The target is the carrier domain of the hybrid PKS-NRPS synthetase gkaA from Penicillium citrinum.

Target sequence: FSLTPTEDKLARVWDSILPLQSQGLHTLTSASDFFQVGGNSMLLIDLRNAVRREFDIDIPLLRLFEHSSISAMASLITPAS

Starting minibinder sequence: SYYEVELERLRPDRKRVTFYLDRDELEDLLSPFLREGEIIAAERSPDGATIERRSGDARYRLRIRRRN

The two are predicted to dock like this:
Amino acid sequence: FSLTPTEDKLARVWDSILPLQSQGLHTLTSASDFFQVGGNSMLLIDLRNAVRREFDIDIPLLRLFEHSSISAMASLITPAS
Amino acid sequence: SYYEVELERLRPDRKRVTFYLDRDELEDLLSPFLREGEIIAAERSPDGATIERRSGDARYRLRIRRRN
């Protein structure tokens, strides 16, 4: 269906980091994977910093690597309730 | 010096990233890698290490090489 509020905010963070211009892709979905849409190790470091800034949570690189889809990564940010 | 660090998921499907980290950044990645899951293989060399870890059905490999 549509993105949750957390997923939507996370997708905007990804969009600020990823070079999606070459794809013309303006629609990230909950299944979109960071490394399949142009992410790499340097951008993952940038993403960790952006997540810390935007969500006030510091998620280790290992966890972001392991949970690299929009939905999986959003669950790291707002896991409960 | 710096560390060339390759983090790879071997199962269920392959995904690999390579980081170029200083010592503090390496510790930040390595510490949770060693703590989380089951270490199933480890191998040291003069300039690094290779470590395999299982986490549920997933299998990960971390390769570390010190560079000058």

All structures and binding effects described here come from computation, not from measurement.

## Mutant 1: A42->E

If we introduce A42->E into the binder, we see tighter predicted binding. Position 42 lies on strand 3, where neither alanine nor glutamate makes lasting contact with the target, so the contacts do not explain the gain. This mutant becomes the parent, the best design so far, on which the next is built.

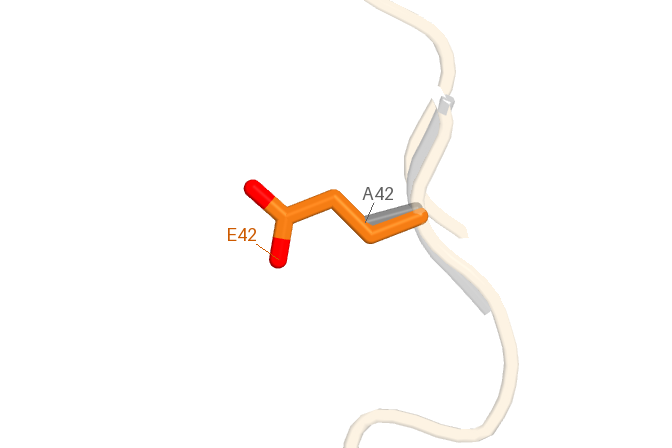
A42->E, with the old side chain gray and the new one orange; target residues, blue in other close-ups, are too distant to appear. These views use one predicted model apiece and draw its polar contacts as dashes; the description keeps to bonds found in a majority of the models.

## Mutant 2: E8->W, V17->I, F19->I, R53->I

Applied to the parent, E8->W, V17->I, F19->I and R53->I are predicted to be very detrimental to binding. In the parent, E8 grazes target F65, V17 rests on target F35 and F65, F19 covers target S41, L44, I45 and L61, and R53 forms a salt bridge with target E66. The mutant cannot be placed reliably on the target. Losing the aromatic ring or the charge pair could matter, but no replacement can be singled out.

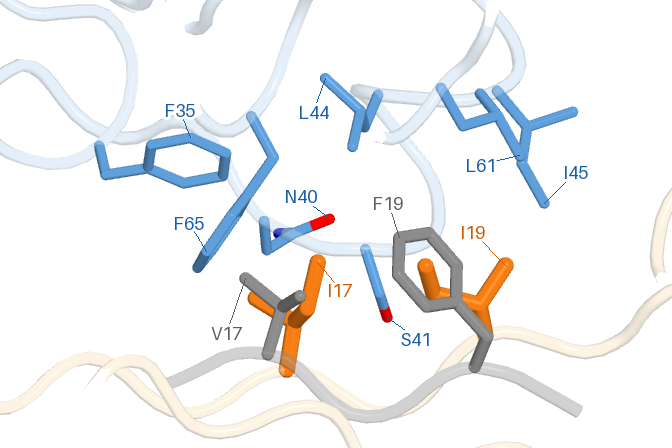
V17->I and F19->I beside target F35, S41, L44, I45, L61 and F65.

## Mutant 3: V17->T

The prediction flags V17->T as an affinity gain. Threonine is about the size of valine and keeps this strand 2 position against target F35 and F65. It also meets target S41 and hydrogen bonds to its backbone. Adding that bond without giving up the packing probably explains the benefit, and T17 is carried forward.

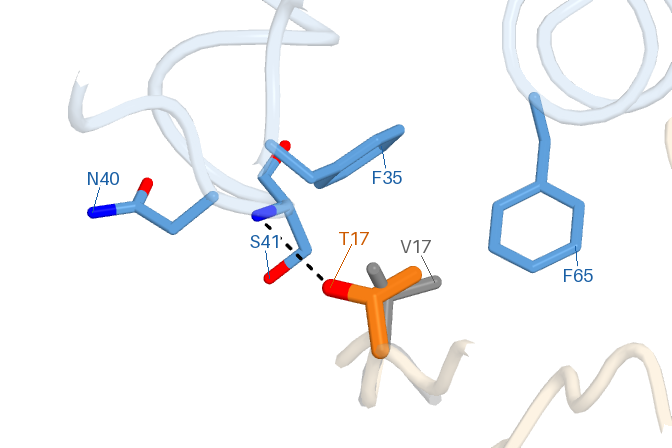
V17->T among target F35, N40, S41 and F65.

## Mutant 4: T17->M

For T17->M, the computed effect on binding is strongly unfavorable. Methionine still touches target F35, S41 and F65 and even reaches N40, but the hydrogen bond to the S41 backbone is gone. A compact side chain with a hydroxyl appears to suit this spot better than a long, flexible one. The parent keeps T17.

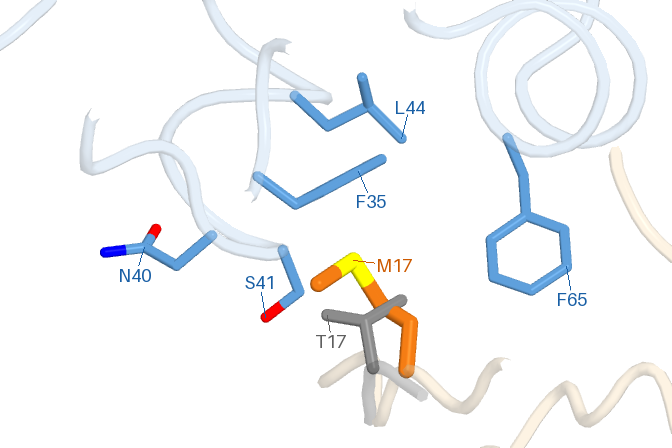
T17->M with target F35, N40, S41, L44 and F65.

## Mutant 5: P32->N

Our model estimates that P32->N leaves binding about the same. On helix 1, proline lies against target L62, whereas asparagine lies against target P60. Binder L29 also loses its contacts with target L61 and L62. The interface seems to absorb this rearrangement, but without a gain the replacement is set aside.

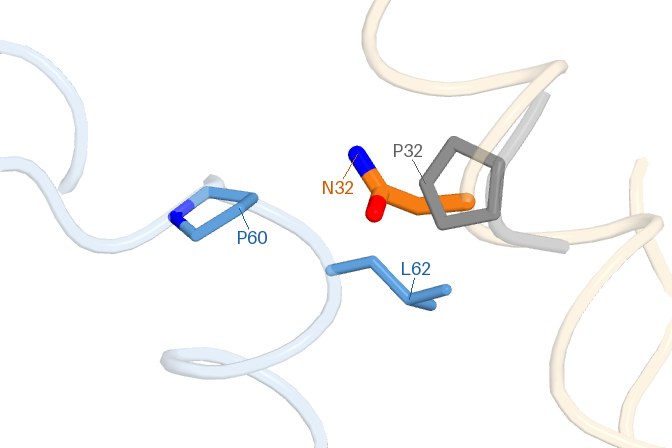
P32->N next to target P60 and L62.

## Mutant 6: Y60->F

If we introduce Y60->F, we can expect looser binding. The binder's tyrosine, on strand 5, touches target F65 and E66. Phenylalanine keeps only E66, and binder T17 loses contact with target F35. Since these side chains differ only by a hydroxyl, that group may help seat the ring and the surrounding sheet. Y60 stays.

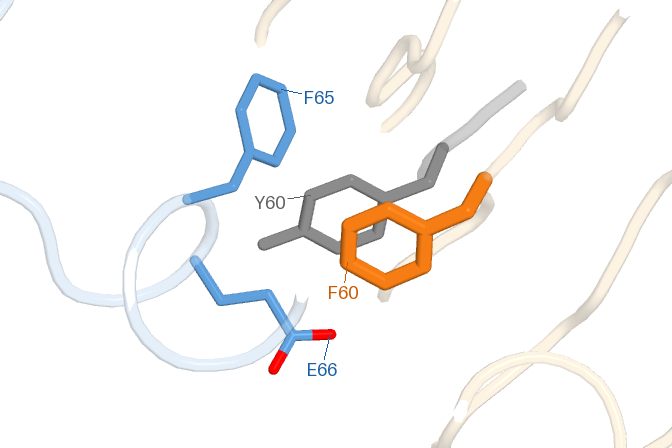
Y60->F near target F65 and E66.

## Mutant 7: P32->E

Applied to this binder, P32->E is predicted to be roughly neutral. Glutamate keeps the contact with target L62 and adds target P60. Meanwhile, binder D28 loses its salt bridge to target R48, and binder L29 leaves target L61. These changes may offset each other, and the parent is retained.

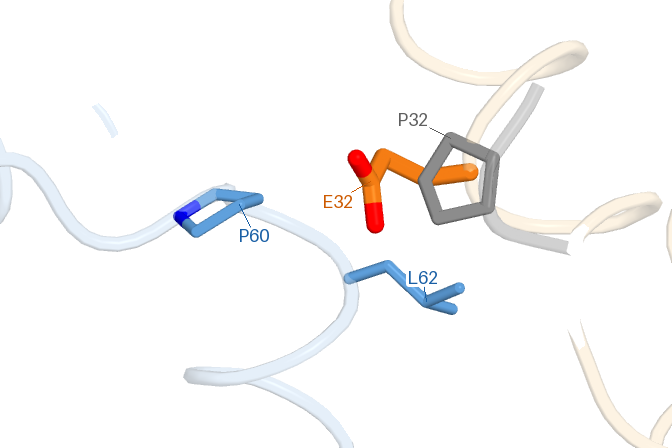
P32->E alongside target P60 and L62.

## Mutant 8: P32->F

P32->F is flagged for a predicted loss of affinity. The ring settles on target P60 instead of L62, and binder L29 also loses target L62. Asparagine causes a similar shift at no clear cost, so the contacts alone do not explain the result. The ring's bulk may be harder to accommodate, and it is not kept.

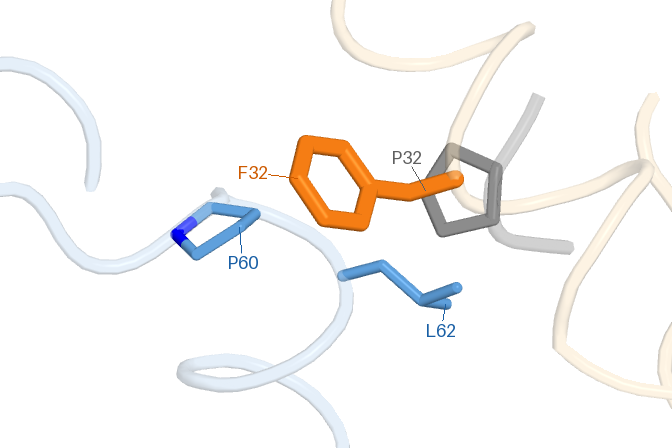
P32->F with target P60 and L62.

## Mutant 9: L29->K

Against this target, L29->K is computed to be highly unfavorable. The parent's leucine extends from helix 1 onto target L61 and L62, while the mutant yields no trustworthy bound structure. A likely reason is the cost of taking lysine's charge out of water and placing it against nonpolar side chains. L29 remains.

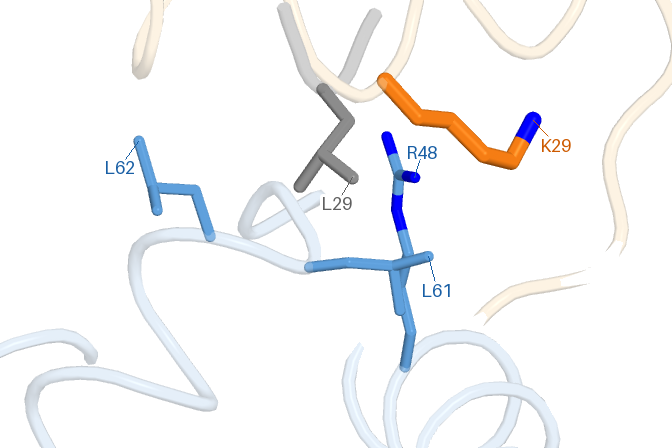
L29->K, overlaid on the parent's pose, with target R48, L61 and L62.

## Mutant 10: T17->V, T18->V, D28->E, S31->A

Our model estimates that T17->V, T18->V, D28->E and S31->A together diminish binding. V17 preserves the packing but cannot hydrogen bond to the backbone of target S41. Binder position 18 bonds to S41 through its own backbone, so valine keeps that link. E28 retains the salt bridge to target R48 but approaches the negative target D58, and position 31 stays out of steady contact. Binder L29 loses target L61 and L62.

Given mutant 3, the missing hydroxyl at position 17 is a reasonable suspect, although the other replacements may contribute. The parent is unchanged.

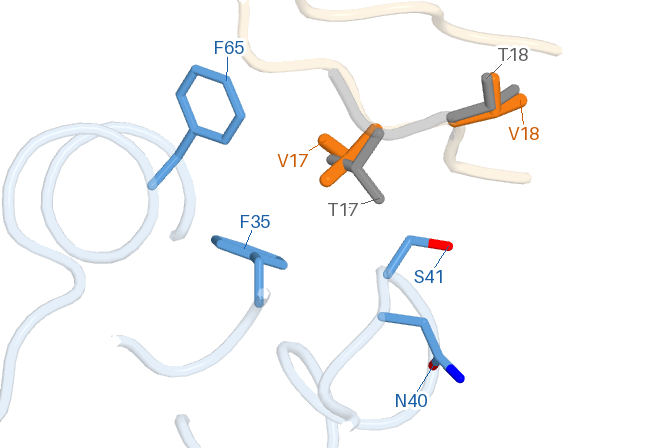
T17->V and T18->V beside target F35, N40, S41 and F65.

## Mutant 11: L7->K

If we introduce L7->K, predicted binding becomes much looser. L7, on strand 1, lies across target L62 and F65, and with lysine there the model finds no dependable binding arrangement. As at binder position 29, a charge seems a poor substitute for leucine on this hydrophobic surface. L7 is retained.

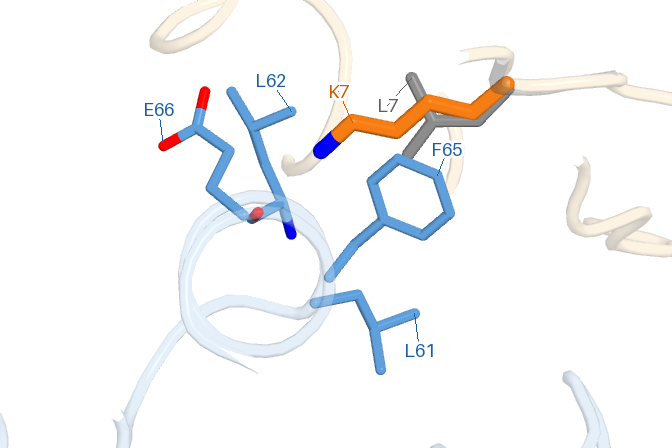
L7->K, superimposed on the parent's pose, with target L61, L62, F65 and E66.

## Mutant 12: T18->V, E25->L, D28->E, E36->D

Applied together, T18->V, E25->L, D28->E and E36->D are predicted to benefit binding. V18 keeps the backbone hydrogen bond to target S41, and E28 keeps the salt bridge to target R48. In the parent, neither E25 on helix 1 nor E36 in the following loop holds a steady contact. Now L25 brushes target R48, and D36 lies against target R63 and forms a salt bridge with it, although binder R53 also comes near that positive charge.

The new charge pair is a plausible contributor, but its effect is not isolated. All four replacements are carried forward.

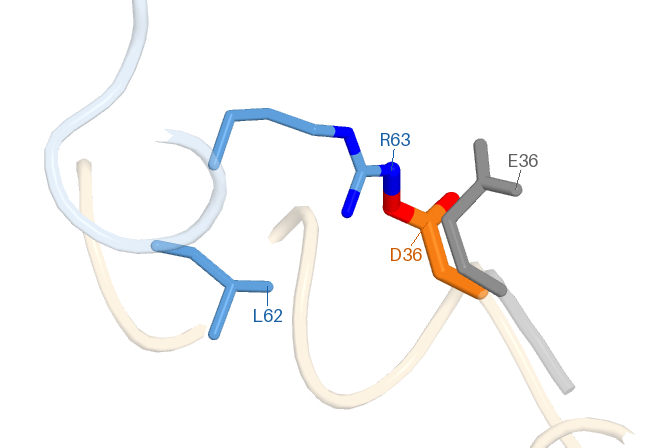
E36->D near target L62 and R63.

## Mutant 13: K15->H, F19->R, F33->W, R53->E

The prediction flags K15->H, F19->R, F33->W and R53->E for a large affinity loss. In the parent, K15 on strand 2 lies along target F35 and F65 and hydrogen bonds to target S68 and the F65 backbone. F19 covers target S41, L44 and I45, F33 on helix 1 meets target L62, and R53 pairs with target E66 while sitting near target R63.

The mutant has no reliable placement and is dropped. Arginine on a largely nonpolar patch and glutamate facing target E66 are both possible causes.

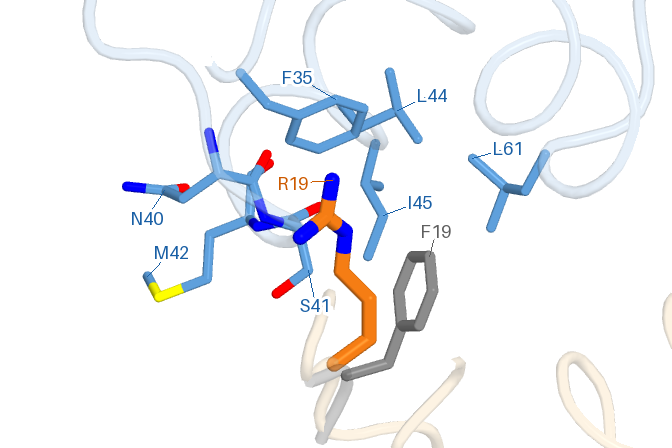
F19->R, laid onto the parent's pose, with target residues including S41, L44, I45 and L61.

## Mutant 14: L25->E, E28->Q, D36->Y, Y60->V

For L25->E, E28->Q, D36->Y and Y60->V, the modelled effect is strongly unfavorable. The set removes the charges that pair with target R48 and R63, the leucine that skims R48, and the ring resting on target F65 and E66. No convincing complex emerges, so we cannot tell which loss matters most. The parent stands.

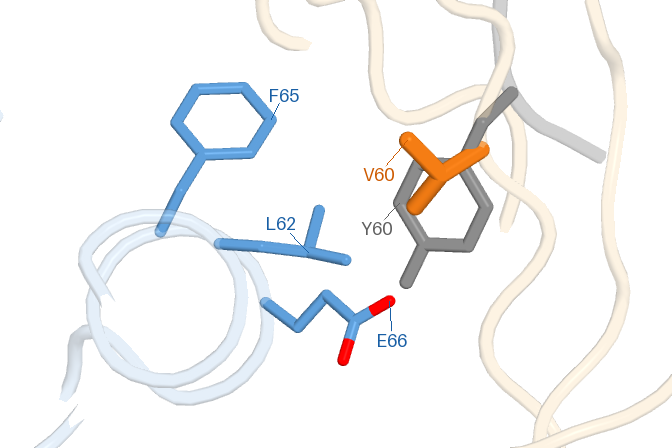
Y60->V beside target L62, F65 and E66.

## Mutant 15: I40->V

Our model estimates that I40->V hardly changes binding. Neither side chain at this strand 3 position steadily touches the target, which probably explains why trimming one carbon matters little. The parent keeps I40.

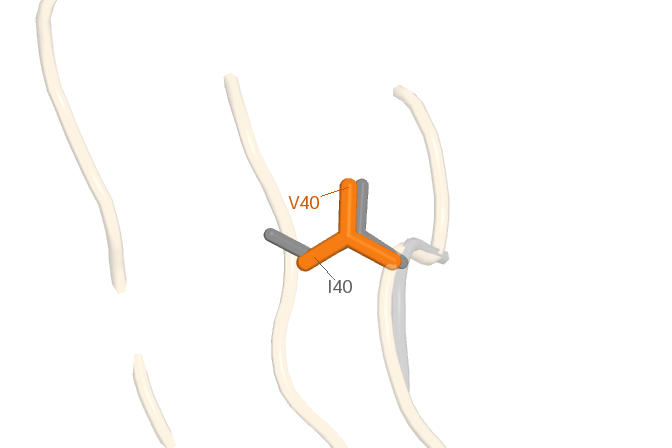
I40->V, with no target residue near enough to show.

## Mutant 16: P32->N

If we introduce P32->N into the current parent, we see tighter predicted binding. Asparagine now keeps proline's contact with target L62, whereas in mutant 5 it moves to target P60. Binder L29 again loses target L61 and L62, and binder D36 comes near the like charge of target E66.

These contacts offer no obvious reason for a gain. The two parents differ only by the replacements of mutant 12, so the value of asparagine appears to depend on that background. N32 is carried forward.

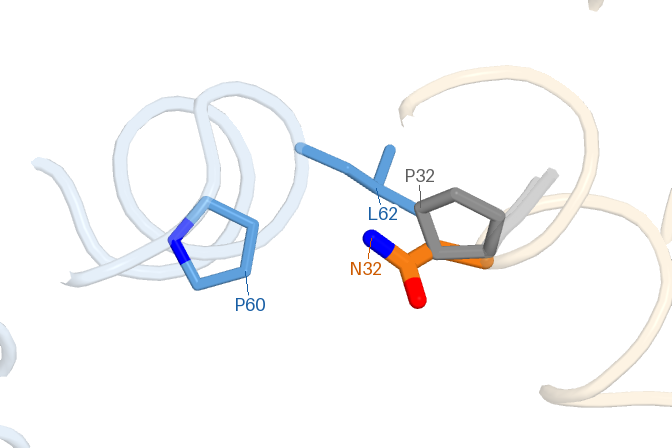
P32->N beside target P60 and L62.

## Mutant 17: E8->N

Applied to this binder, E8->N is predicted to be about neutral. Both residues only graze target F65 from strand 1, suggesting that the charge here contributes little. E8 stays in the parent.

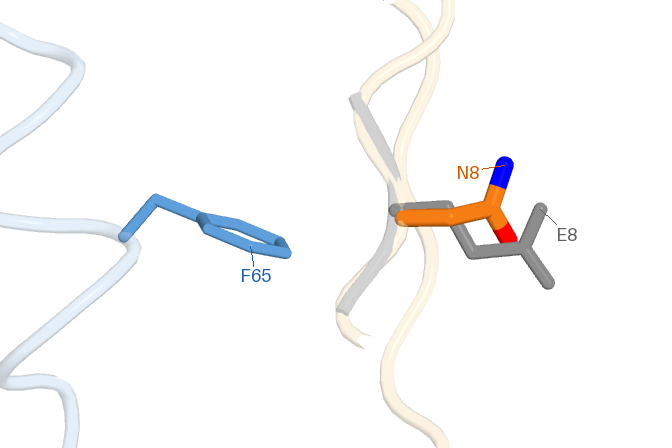
E8->N near target F65.

## Mutant 18: E8->M, T17->I, L21->W, D36->W

E8->M, T17->I, L21->W and D36->W are flagged for a steep drop in predicted affinity. In the parent, E8 skims target F65, and L21 on strand 2 lightly touches target I45 and L61. Isoleucine cannot supply T17's hydrogen bond to target S41, nor can tryptophan supply D36's salt bridge to target R63. Those losses or the added bulk could be responsible, but the mutant's placement is too uncertain to say. None is kept.

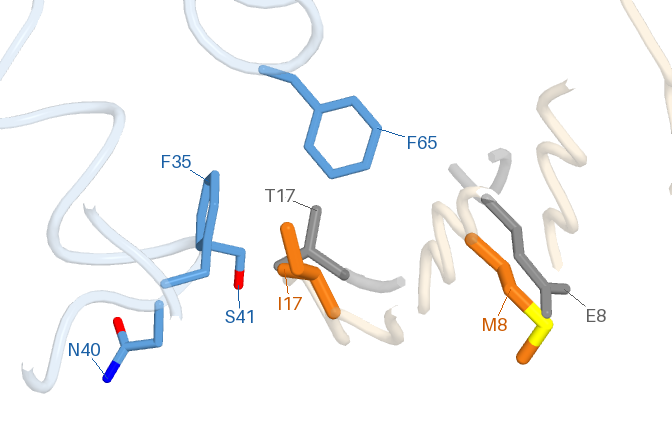
T17->I and E8->M with target F35, N40, S41 and F65.

## Mutant 19: F19->N

Against this target, F19->N is computed to be very unfavorable. The phenylalanine on strand 2 spans target S41, L44, I45 and L61, and without it no credible bound structure is found. Small, polar asparagine presumably cannot cover that patch. This single replacement supports the importance of F19, which mutants 2 and 13 can only suggest, and the parent keeps it.

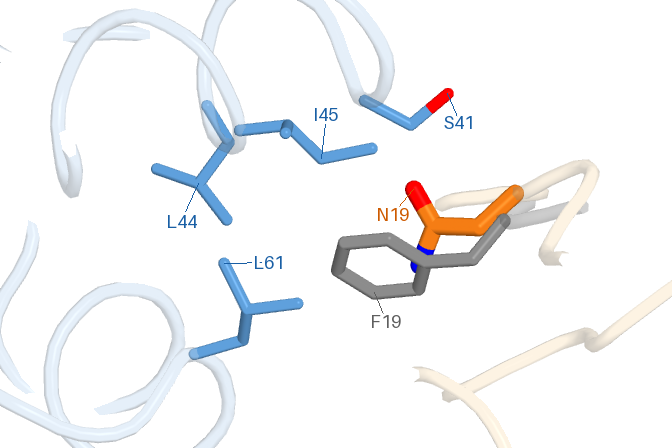
F19->N facing target S41, L44, I45 and L61.

## What this target wants from a binder

The best design overall is mutant 16, which is predicted to bind far better than the start. It carries V17->T, T18->V, E25->L, D28->E, P32->N, E36->D and A42->E.

Final sequence: SYYEVELERLRPDRKRTVFYLDRDLLEELLSNFLRDGEIIAEERSPDGATIERRSGDARYRLRIRRRN

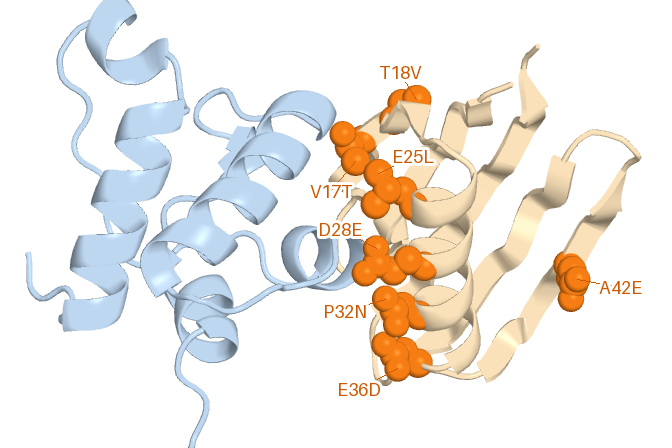
The whole final complex, with the target pale blue, the binder pale orange and side chains that differ from the start as orange spheres.

The predictions favor a hydrophobic center. In the confidently modelled final complex, binder L7 covers target L62 and F65, F19 covers the patch around target L44, I45 and L61, and F33 meets target L62. At binder position 60, tyrosine is preferred to phenylalanine against target F65 and E66. Leucine is also preferred to lysine at position 29, even though its contacts do not persist in the final design.

Along binder strand 2, the predictions favor packing combined with hydrogen bonds. The clearest case is the small, hydroxyl-bearing T17, which bonds to the backbone of target S41. Position 18 bonds through its backbone with either threonine or valine, and K15 bonds to target F65 and S68. Around this center, binder E28, D36 and R53 pair with target R48, R63 and E66, respectively. These charged residues, like K15 and F33, are never changed alone, so their individual worth is uncertain. N32 helps only in the later background, and E42 helps without any steady contact.

The predictions argue against lysine at binder positions 7 and 29, a long side chain such as methionine at 17, a bulky ring at 32, and giving up either the ring of F19 or the hydroxyl of Y60.